The binder covers a helical face of an interleukin from the Atlantic sturgeon, Acipenser oxyrinchus oxyrinchus, where acidic side chains lie among leucines and other nonpolar residues. The target sequence may be one domain of the protein.

Target: MSTDIKQLLQCRNPENLEDYYTPEYEPMCEATALRCFSLELDTWLQNYKGENRNQAENHVECFLDTAGYVAEEAQNQSCNKTCEEYDTKKSQQFLHALENFIQESISNK

Starting antibody Fv: VH: EVQLVESGGGLVQPGGSLRLSCAASGFFLLVAGIHWVRQAPGKGLEWVAYIKASRGDIDYADSVKGRFTISADTSKNTAYLQMNSLRAEDTAVYYCSRHDIYRSSPSVLAYWGQGTLVTVSS VL: DIQMTQSPSSLSASVGDRVTITCRASQAIGNNLAWYQQKPGKAPKLLIYAASNLQSGVPSRFSGSGSGTDFTLTISSLQPEDFATYYCQSTNSPPTFGQGTKVEIK

The two are predicted to dock like this:
Amino acid sequence: MSTDIKQLLQCRNPENLEDYYTPEYEPMCEATALRCFSLELDTWLQNYKGENRNQAENHVECFLDTAGYVAEEAQNQSCNKTCEEYDTKKSQQFLHALENFIQESISNK
Amino acid sequence: EVQLVESGGGLVQPGGSLRLSCAASGFFLLVAGIHWVRQAPGKGLEWVAYIKASRGDIDYADSVKGRFTISADTSKNTAYLQMNSLRAEDTAVYYCSRHDIYRSSPSVLAYWGQGTLVTVSS
Amino acid sequence: DIQMTQSPSSLSASVGDRVTITCRASQAIGNNLAWYQQKPGKAPKLLIYAASNLQSGVPSRFSGSGSGTDFTLTISSLQPEDFATYYCQSTNSPPTFGQGTKVEIK
Repeated sequence: MSTDIKQLLQCRNPENLEDYYTPEYEPMCEATALRCFSLELDTWLQNYKGENRNQAENHVECFLDTAGYVAEEAQNQSCNKTCEEYDTKKSQQFLHALENFIQESISNK
Repeated sequence: EVQLVESGGGLVQPGGSLRLSCAASGFFLLVAGIHWVRQAPGKGLEWVAYIKASRGDIDYADSVKGRFTISADTSKNTAYLQMNSLRAEDTAVYYCSRHDIYRSSPSVLAYWGQGTLVTVSS
Repeated sequence: DIQMTQSPSSLSASVGDRVTITCRASQAIGNNLAWYQQKPGKAPKLLIYAASNLQSGVPSRFSGSGSGTDFTLTISSLQPEDFATYYCQSTNSPPTFGQGTKVEIK
């Protein structure tokens, strides 16, 4: 997951002006956050107009499959948030926040 | 690991209805393309329907349009095929399959369930 | 809709034989073609995608070639576990399957 996000940060997309819901790390909401990141990352790819689209597709796919597995292990968490309750960020800040989220998730294990 | 488990098949009379379920695990169904593909006894594969919930994309084969409805409950990670006005030619094993999530065009069906049998007979 | 026609409908071959199955699309589909193997009572298994790319976990004796309208699946040295029915599929929308080719081991 983290390696894929580092690669996506190299994929410049200057025409992507969309706002993306950007979960903060909370141990009880990890599965909810991964679901939100997955939906927003799918949208990010749909709006991707940069070079190396095939490379971006591969990294997004790898992330999304891994996120699904990780979220299943966390499905007993009690979380009362929806995706729309999180702050939004632009493309690059969203990807940086996702990378930080993954690093924090690893550190808390 | 990615898994798809079909259920809801059975014996039904012509004109009847049946709802199939496709329970997904190991991925978020919300961001995946899900297909139904059927195979009549001794026959080949026939594509039936497609859904990608995050994009609102739905499509049907001409042979089932107006009789079948595909849907998803993303909170249960489950897709459904509601089959109405069933005919004898709808007798088949019904598979659900996930296509490759993000290749820019093609419906490559890399993951399949084990199938559920629907028999339409008087 | 794109029609896919497979040849032959069935064949018999011995272990070790080179087996070739062909698939023709009713119109050009580029490399948007997949091949599947199906054993009795089992779901189809993806072998080849994008006409020539081997799916992970598929033995290297399987290969695919072709583009446009004419495509070939080759098994370089047939094994006893390769007794199955093989389907080509246009991966365009809507996806469409060939009628299948049954491979029987002598």

Every complex here is a computer model, and every binding outcome is a prediction drawn from it, with nothing measured. Residues are numbered sequentially along each chain, not by an antibody scheme. Binder residues carry a chain label, VH or VL, and each step is compared with the baseline, the best design so far.

When VH Phe28→Glu + Arg103→Tyr + Ser104→Lys is modeled, the complex is destabilized. Neither the starting design nor this variant settles into a reliable position on the target, so contacts cannot explain the difference. The start remains the baseline.

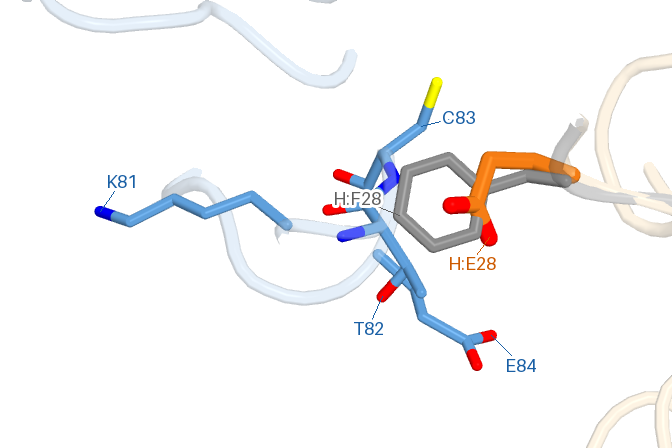
VH Phe28→Glu with target Lys81, Thr82, Cys83 and Glu84, the old binder laid onto the new pose; in close-ups the old side chain is gray, the new one orange and the target's residues blue. In every panel, a dashed line is a polar contact in that particular model; some don't hold up in repeat predictions, and the text doesn't count them.

Introducing VH Gly26→Phe + His99→Asp + Ile101→Gln is predicted to increase affinity, and a defined interface appears. In CDR-H1, VH Phe26 lies against target Tyr69 and Glu72, and its backbone hydrogen-bonds to that glutamate. In CDR-H3, VH Gln101 only grazes target Glu61 and Leu64, while VH Asp99 makes no lasting contact. A ring replacing glycine plausibly adds buried surface, though the step does not isolate it. All three substitutions enter the baseline.

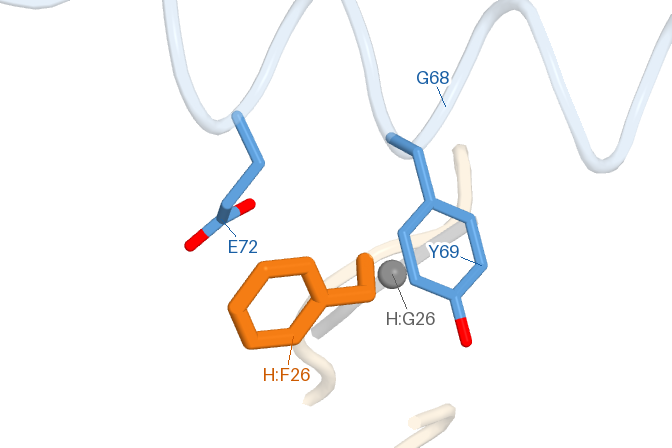
VH Gly26→Phe with target Gly68, Tyr69 and Glu72.

VH Val31→Glu + Lys52→Ser + Arg55→Trp + Tyr102→Asn gives a large predicted loss of affinity, with no dependable pose. All four original residues meet target Asp42: VH Val31 rests against it, VH Lys52 and Arg55 in CDR-H2 form salt bridges to it, and VH Tyr102 hydrogen-bonds to it. Removing these partners while bringing a negative charge close probably leaves the aspartate poorly matched.

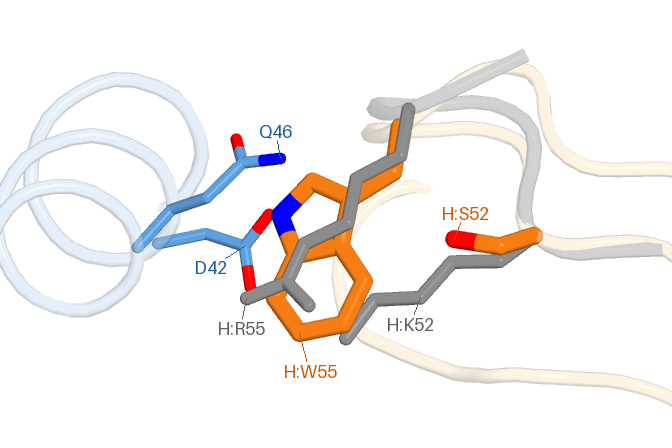
VH Arg55→Trp and Lys52→Ser with target Asp42 and Gln46, the variant laid onto the earlier pose.

When VH Phe28→Ala + Val31→Lys + Arg103→Asn is introduced into the baseline, predicted binding declines sharply and the placement becomes uncertain. VH Phe28 sits among target Leu34, Arg35, Ser38, Ala67, Gly68 and Ala71, a space that alanine is too small to fill. Lysine at VH 31 might suit target Asp42, but it also puts a charge where valine touches target Leu64. VH Arg103 has little contact to lose, so the CDR-H1 changes are the likelier cause.

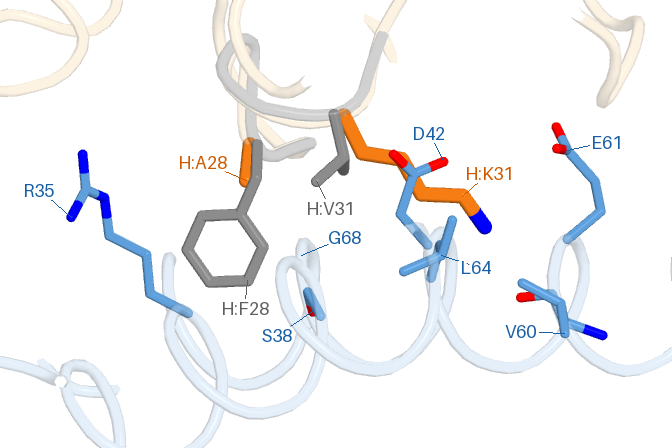
VH Phe28→Ala and Val31→Lys with target Arg35, Ser38, Asp42 and Leu64, the variant laid onto the earlier pose.

Modeling VH Phe27→Tyr + Ser54→Arg + Arg55→His + Tyr102→Val strongly destabilizes the complex, leaving no clear binding mode. VH Phe27 only brushes target Gly68, but the baseline residues at VH 54, 55 and 102 all bond to target Asp42. Histidine is shorter than arginine and mostly neutral, and the new VH Arg54 evidently does not compensate. Valine lacks both the hydroxyl of VH Tyr102 and the ring that covers target Leu45, Glu57 and Leu64.

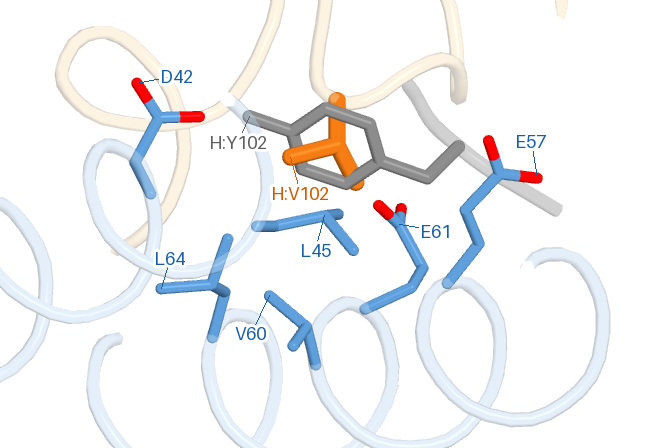
VH Tyr102→Val with target Asp42, Leu45, Glu57 and Leu64, the variant laid onto the earlier pose.

Introducing VH Phe26→His + Leu30→Trp + Val31→Tyr + Arg103→Thr is expected to decrease affinity greatly, and the model cannot place the binder with confidence. In the baseline, VH Leu30 nestles against target Arg35 and Leu39, next to VH Val31. Two large rings here may crowd the helix, while histidine offers target Tyr69 a more polar partner than phenylalanine does.

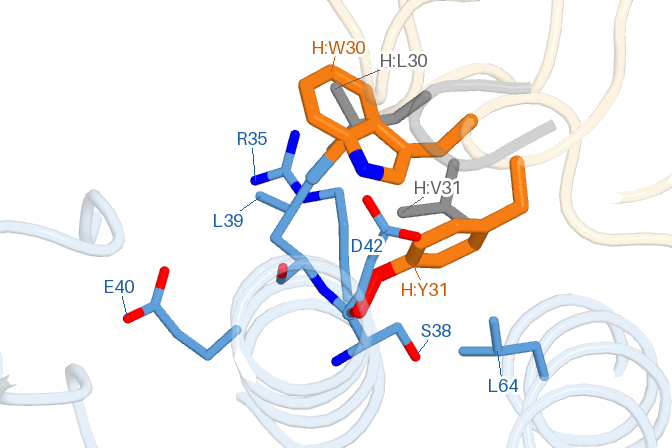
VH Val31→Tyr and Leu30→Trp with target Arg35, Leu39, Asp42 and Leu64.

For VH Phe26→Gly + Val31→Ile + Lys52→Ser + Arg55→Asn, the prediction is a steep affinity loss without a settled pose. The ring beside target Tyr69 is gone, as are both CDR-H2 charges that pair with target Asp42. Either loss could account for the result, so little can be concluded about the conservative isoleucine.

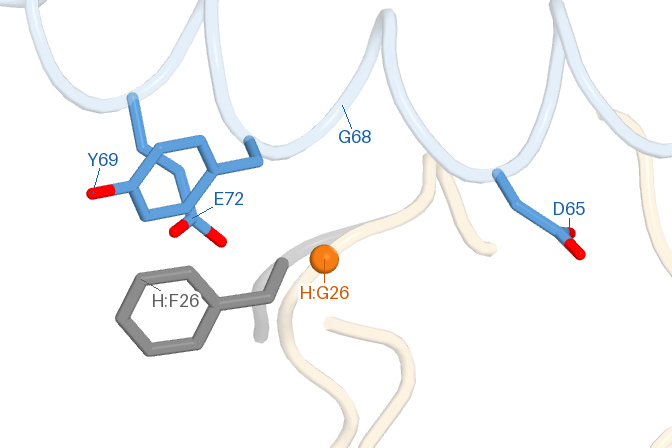
VH Phe26→Gly with target Asp65, Gly68, Tyr69 and Glu72.

With VH Phe26→Tyr + Phe28→Gly + Tyr102→Asn in the baseline, computed binding falls a long way and no trustworthy pose remains. Tyrosine keeps a ring at VH 26, but glycine gives up the broad packing of VH Phe28, and asparagine cannot cover target Leu45 and Leu64 as VH Tyr102 does. Those two lost rings seem the main cost, although the CDR-H2 charges are still present.

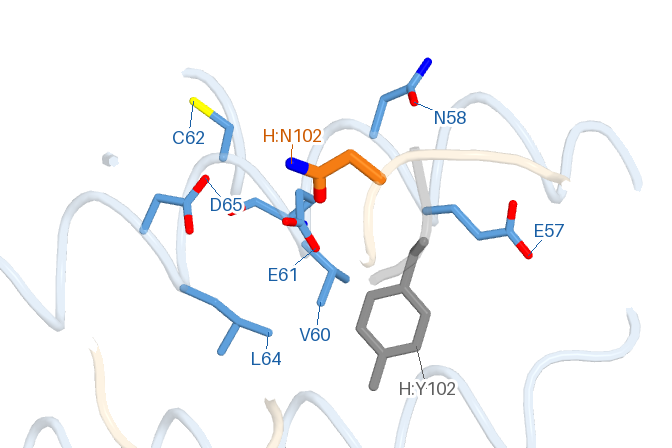
VH Tyr102→Asn with target Glu57, Val60, Glu61 and Leu64, the variant laid onto the earlier pose.

When VH Phe26→Leu + Asp100→Phe + Tyr102→Lys + Arg103→Phe is modeled, the complex is destabilized, though it keeps a defined pose. VH Leu26 retains the contact with target Tyr69 and the backbone bond to target Glu72, but no longer packs against the latter. VH Phe100 removes a negative charge near target Glu61 without making steady contact itself.

VH Lys102 forms a salt bridge to target Glu61 and a hydrogen bond to target Asn58, while VH Phe103 reaches target Leu45, Gln46, Arg53 and Glu57. Neither replaces the tyrosine's bond to target Asp42 or its packing on target Leu64, which may outweigh the new contacts.

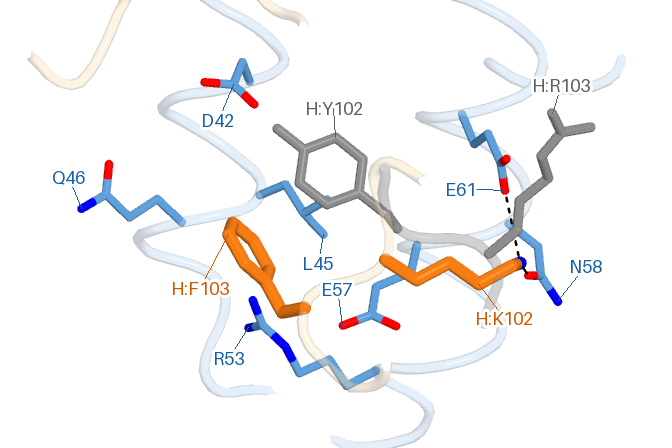
VH Tyr102→Lys and Arg103→Phe with target Asp42, Leu45, Gln46, Arg53, Glu57, Asn58 and Glu61.

Introducing VH Lys52→Arg + Arg55→Leu + Tyr102→Trp lowers predicted affinity by a wide margin and leaves the binder's position unresolved. VH 52 stays positive, but leucine at VH 55 cannot form a salt bridge to target Asp42. Tryptophan is bulkier than tyrosine and places its hydrogen-bond donor differently, so an aromatic ring alone may not be enough here.

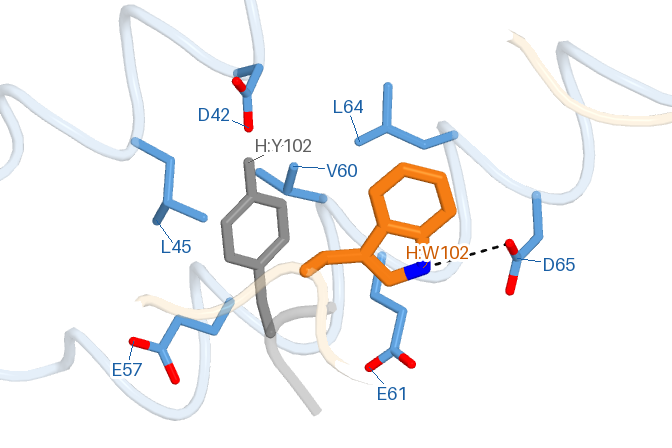
VH Tyr102→Trp with target Asp42, Leu45, Glu57 and Leu64.

VH Phe26→Gly + Ala53→Leu + Arg55→Asp + Gln101→Lys brings a major loss in predicted affinity, with no convincing pose. VH Ala53 and Gln101 contribute little direct contact in the baseline. The more likely causes are the missing ring at VH 26 and the charge reversal at VH 55, which would turn attraction to target Asp42 into repulsion.

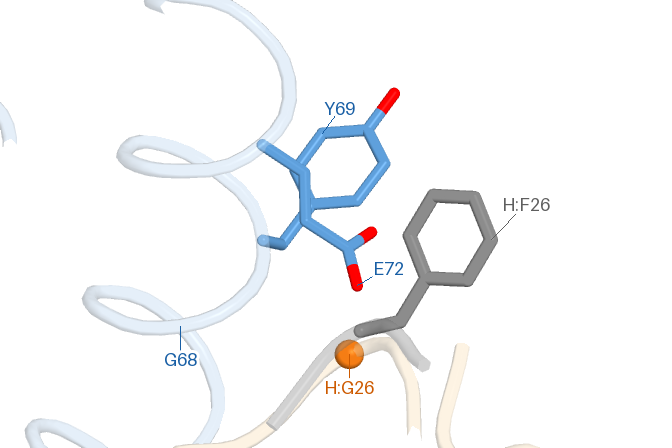
VH Phe26→Gly with target Gly68, Tyr69 and Glu72.

When VH Leu30→Tyr alone is introduced into the baseline, predicted binding declines. Tyrosine keeps the contact with target Leu39 but loses the one with target Arg35. Elsewhere, the salt bridge from VH Lys52 to target Asp42 and the hydrogen bond from VH Thr74 to target Arg35 disappear. VH Ser54 gains a backbone bond to target Gln46, but VH Arg55 comes near the like charge of target Arg53. The larger side chain appears to shift the neighboring loops, and leucine stays.

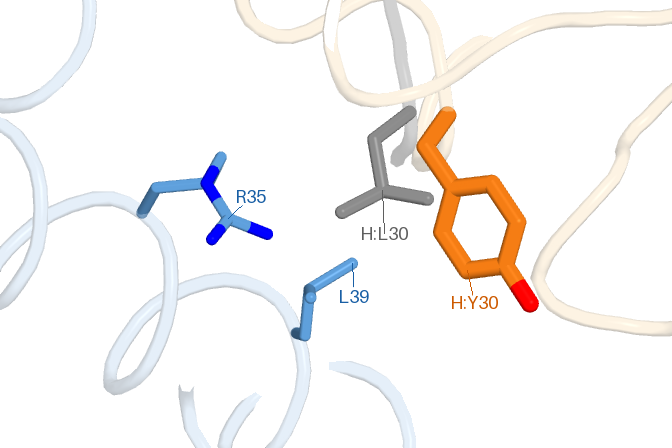
VH Leu30→Tyr with target Arg35 and Leu39.

When VH Gly56→Ser + Arg98→Lys + Asp100→Ile + Arg103→Tyr is modeled, the complex is stabilized. VH Arg103 barely reaches target Glu61, whereas VH Tyr103 lies across target Asp42, Leu45, Glu57, Val60, Glu61 and Leu64. It hydrogen-bonds to the aspartate and, through its backbone, to target Glu61, occupying much of the site previously held by VH Tyr102.

The other new residues make no steady contact, though VH Ile100 removes the like-charge pairing with target Glu61. The salt bridge from VH Arg98 to target Asp65 is lost, as is the VH Thr74 bond to target Arg35. The new tyrosine and the relieved repulsion probably outweigh these losses, but neither is isolated, and the same tyrosine was part of the unfavorable first step. All four substitutions are carried forward.

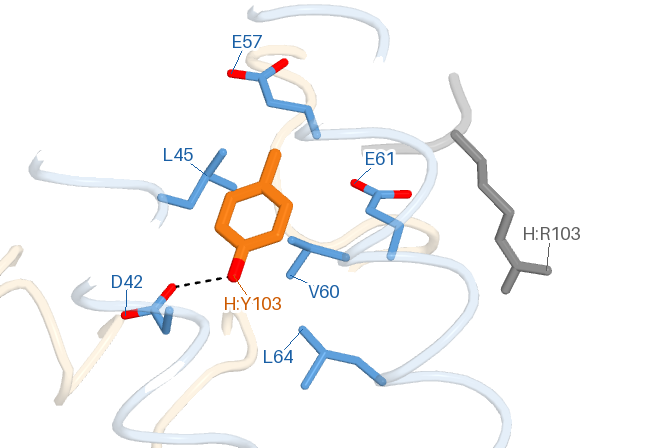
VH Arg103→Tyr with target Asp42, Leu45, Glu57, Val60, Glu61 and Leu64, the old binder laid onto the new pose.

Introducing VH Val31→Leu increases predicted affinity. Leucine keeps valine's contacts with target Leu39, Asp42 and Leu64 and extends to target Ser38. VH Gln101 now packs against target Glu61 as VH Tyr103 stops doing so, and VH Ser54 loses its hydrogen bond to target Asp42. This lone substitution earns the credit, probably because a slightly longer aliphatic chain fills the space better, and it joins the baseline.

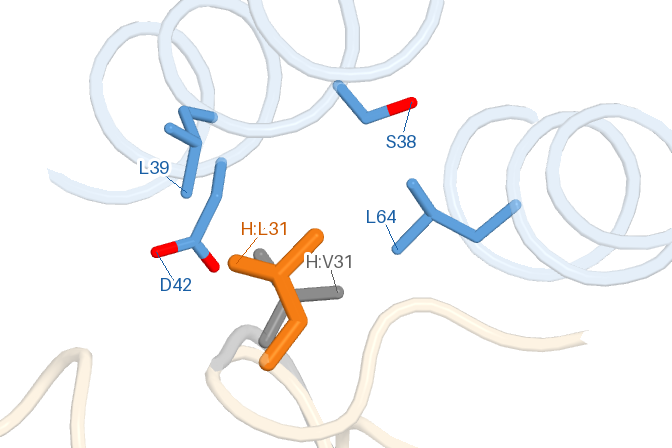
VH Val31→Leu with target Ser38, Leu39, Asp42 and Leu64.

VH Leu30→Tyr, on this newer baseline, gives approximate parity in predicted affinity. Both residues touch only target Leu39, and VH Tyr103 loses its packing against target Asp42. The contacts with target Arg35 that this substitution cost earlier are already absent, which may explain the milder result. Leucine is retained.

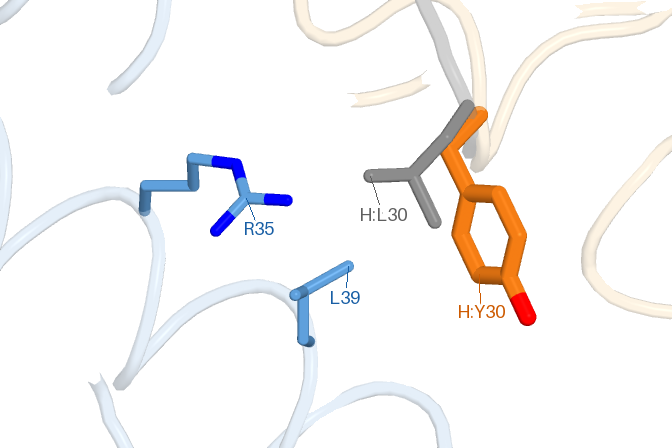
VH Leu30→Tyr with target Arg35 and Leu39.

The best design carries VH Gly26→Phe + Val31→Leu + Gly56→Ser + Arg98→Lys + His99→Asp + Asp100→Ile + Ile101→Gln + Arg103→Tyr, with VL unchanged. It is predicted to bind far better than the start, although its modeled interface is only moderately certain.

Best design: VH: EVQLVESGGGLVQPGGSLRLSCAASFFFLLLAGIHWVRQAPGKGLEWVAYIKASRSDIDYADSVKGRFTISADTSKNTAYLQMNSLRAEDTAVYYCSKDIQYYSSPSVLAYWGQGTLVTVSS VL: DIQMTQSPSSLSASVGDRVTITCRASQAIGNNLAWYQQKPGKAPKLLIYAASNLQSGVPSRFSGSGSGTDFTLTISSLQPEDFATYYCQSTNSPPTFGQGTKVEIK

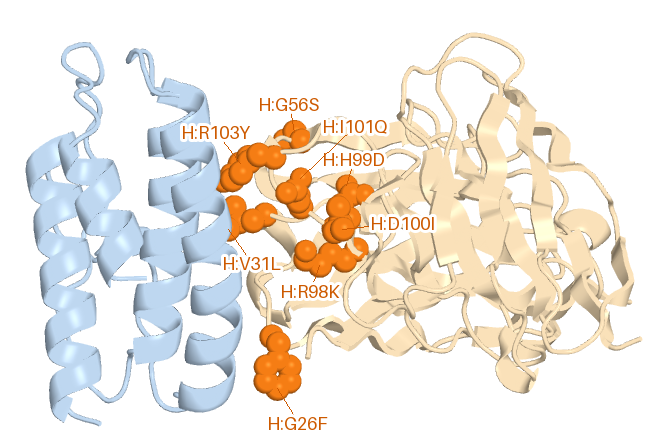
The whole final complex, with the target pale blue, the binder pale orange and side chains that differ from the start as orange spheres.

The predictions favor a binder that covers this face with nonpolar side chains and supplies partners for target Asp42. In CDR-H1, that means phenylalanine at VH 26 against target Tyr69 and Glu72, phenylalanine at VH 28 between target Leu34 and Ala71, and leucine at VH 31 between target Leu39 and Leu64. Tyrosine offers no advantage over leucine at VH 30. Target Asp42 is served by the positive charge of VH Arg55 and a hydrogen bond from VH Tyr103, whose ring also covers target Leu45, Val60 and Leu64. VH Gln101 and Tyr102 complete the contact around target Glu61.

The models argue against shrinking VH Phe28, replacing VH Arg55 or Tyr102, putting a charge or a large ring at VH 31, and placing acidic residues near target Asp42 or Glu61. These cautions come from combined substitutions, so they are less secure than the preferences at VH 30 and 31 shown by single changes.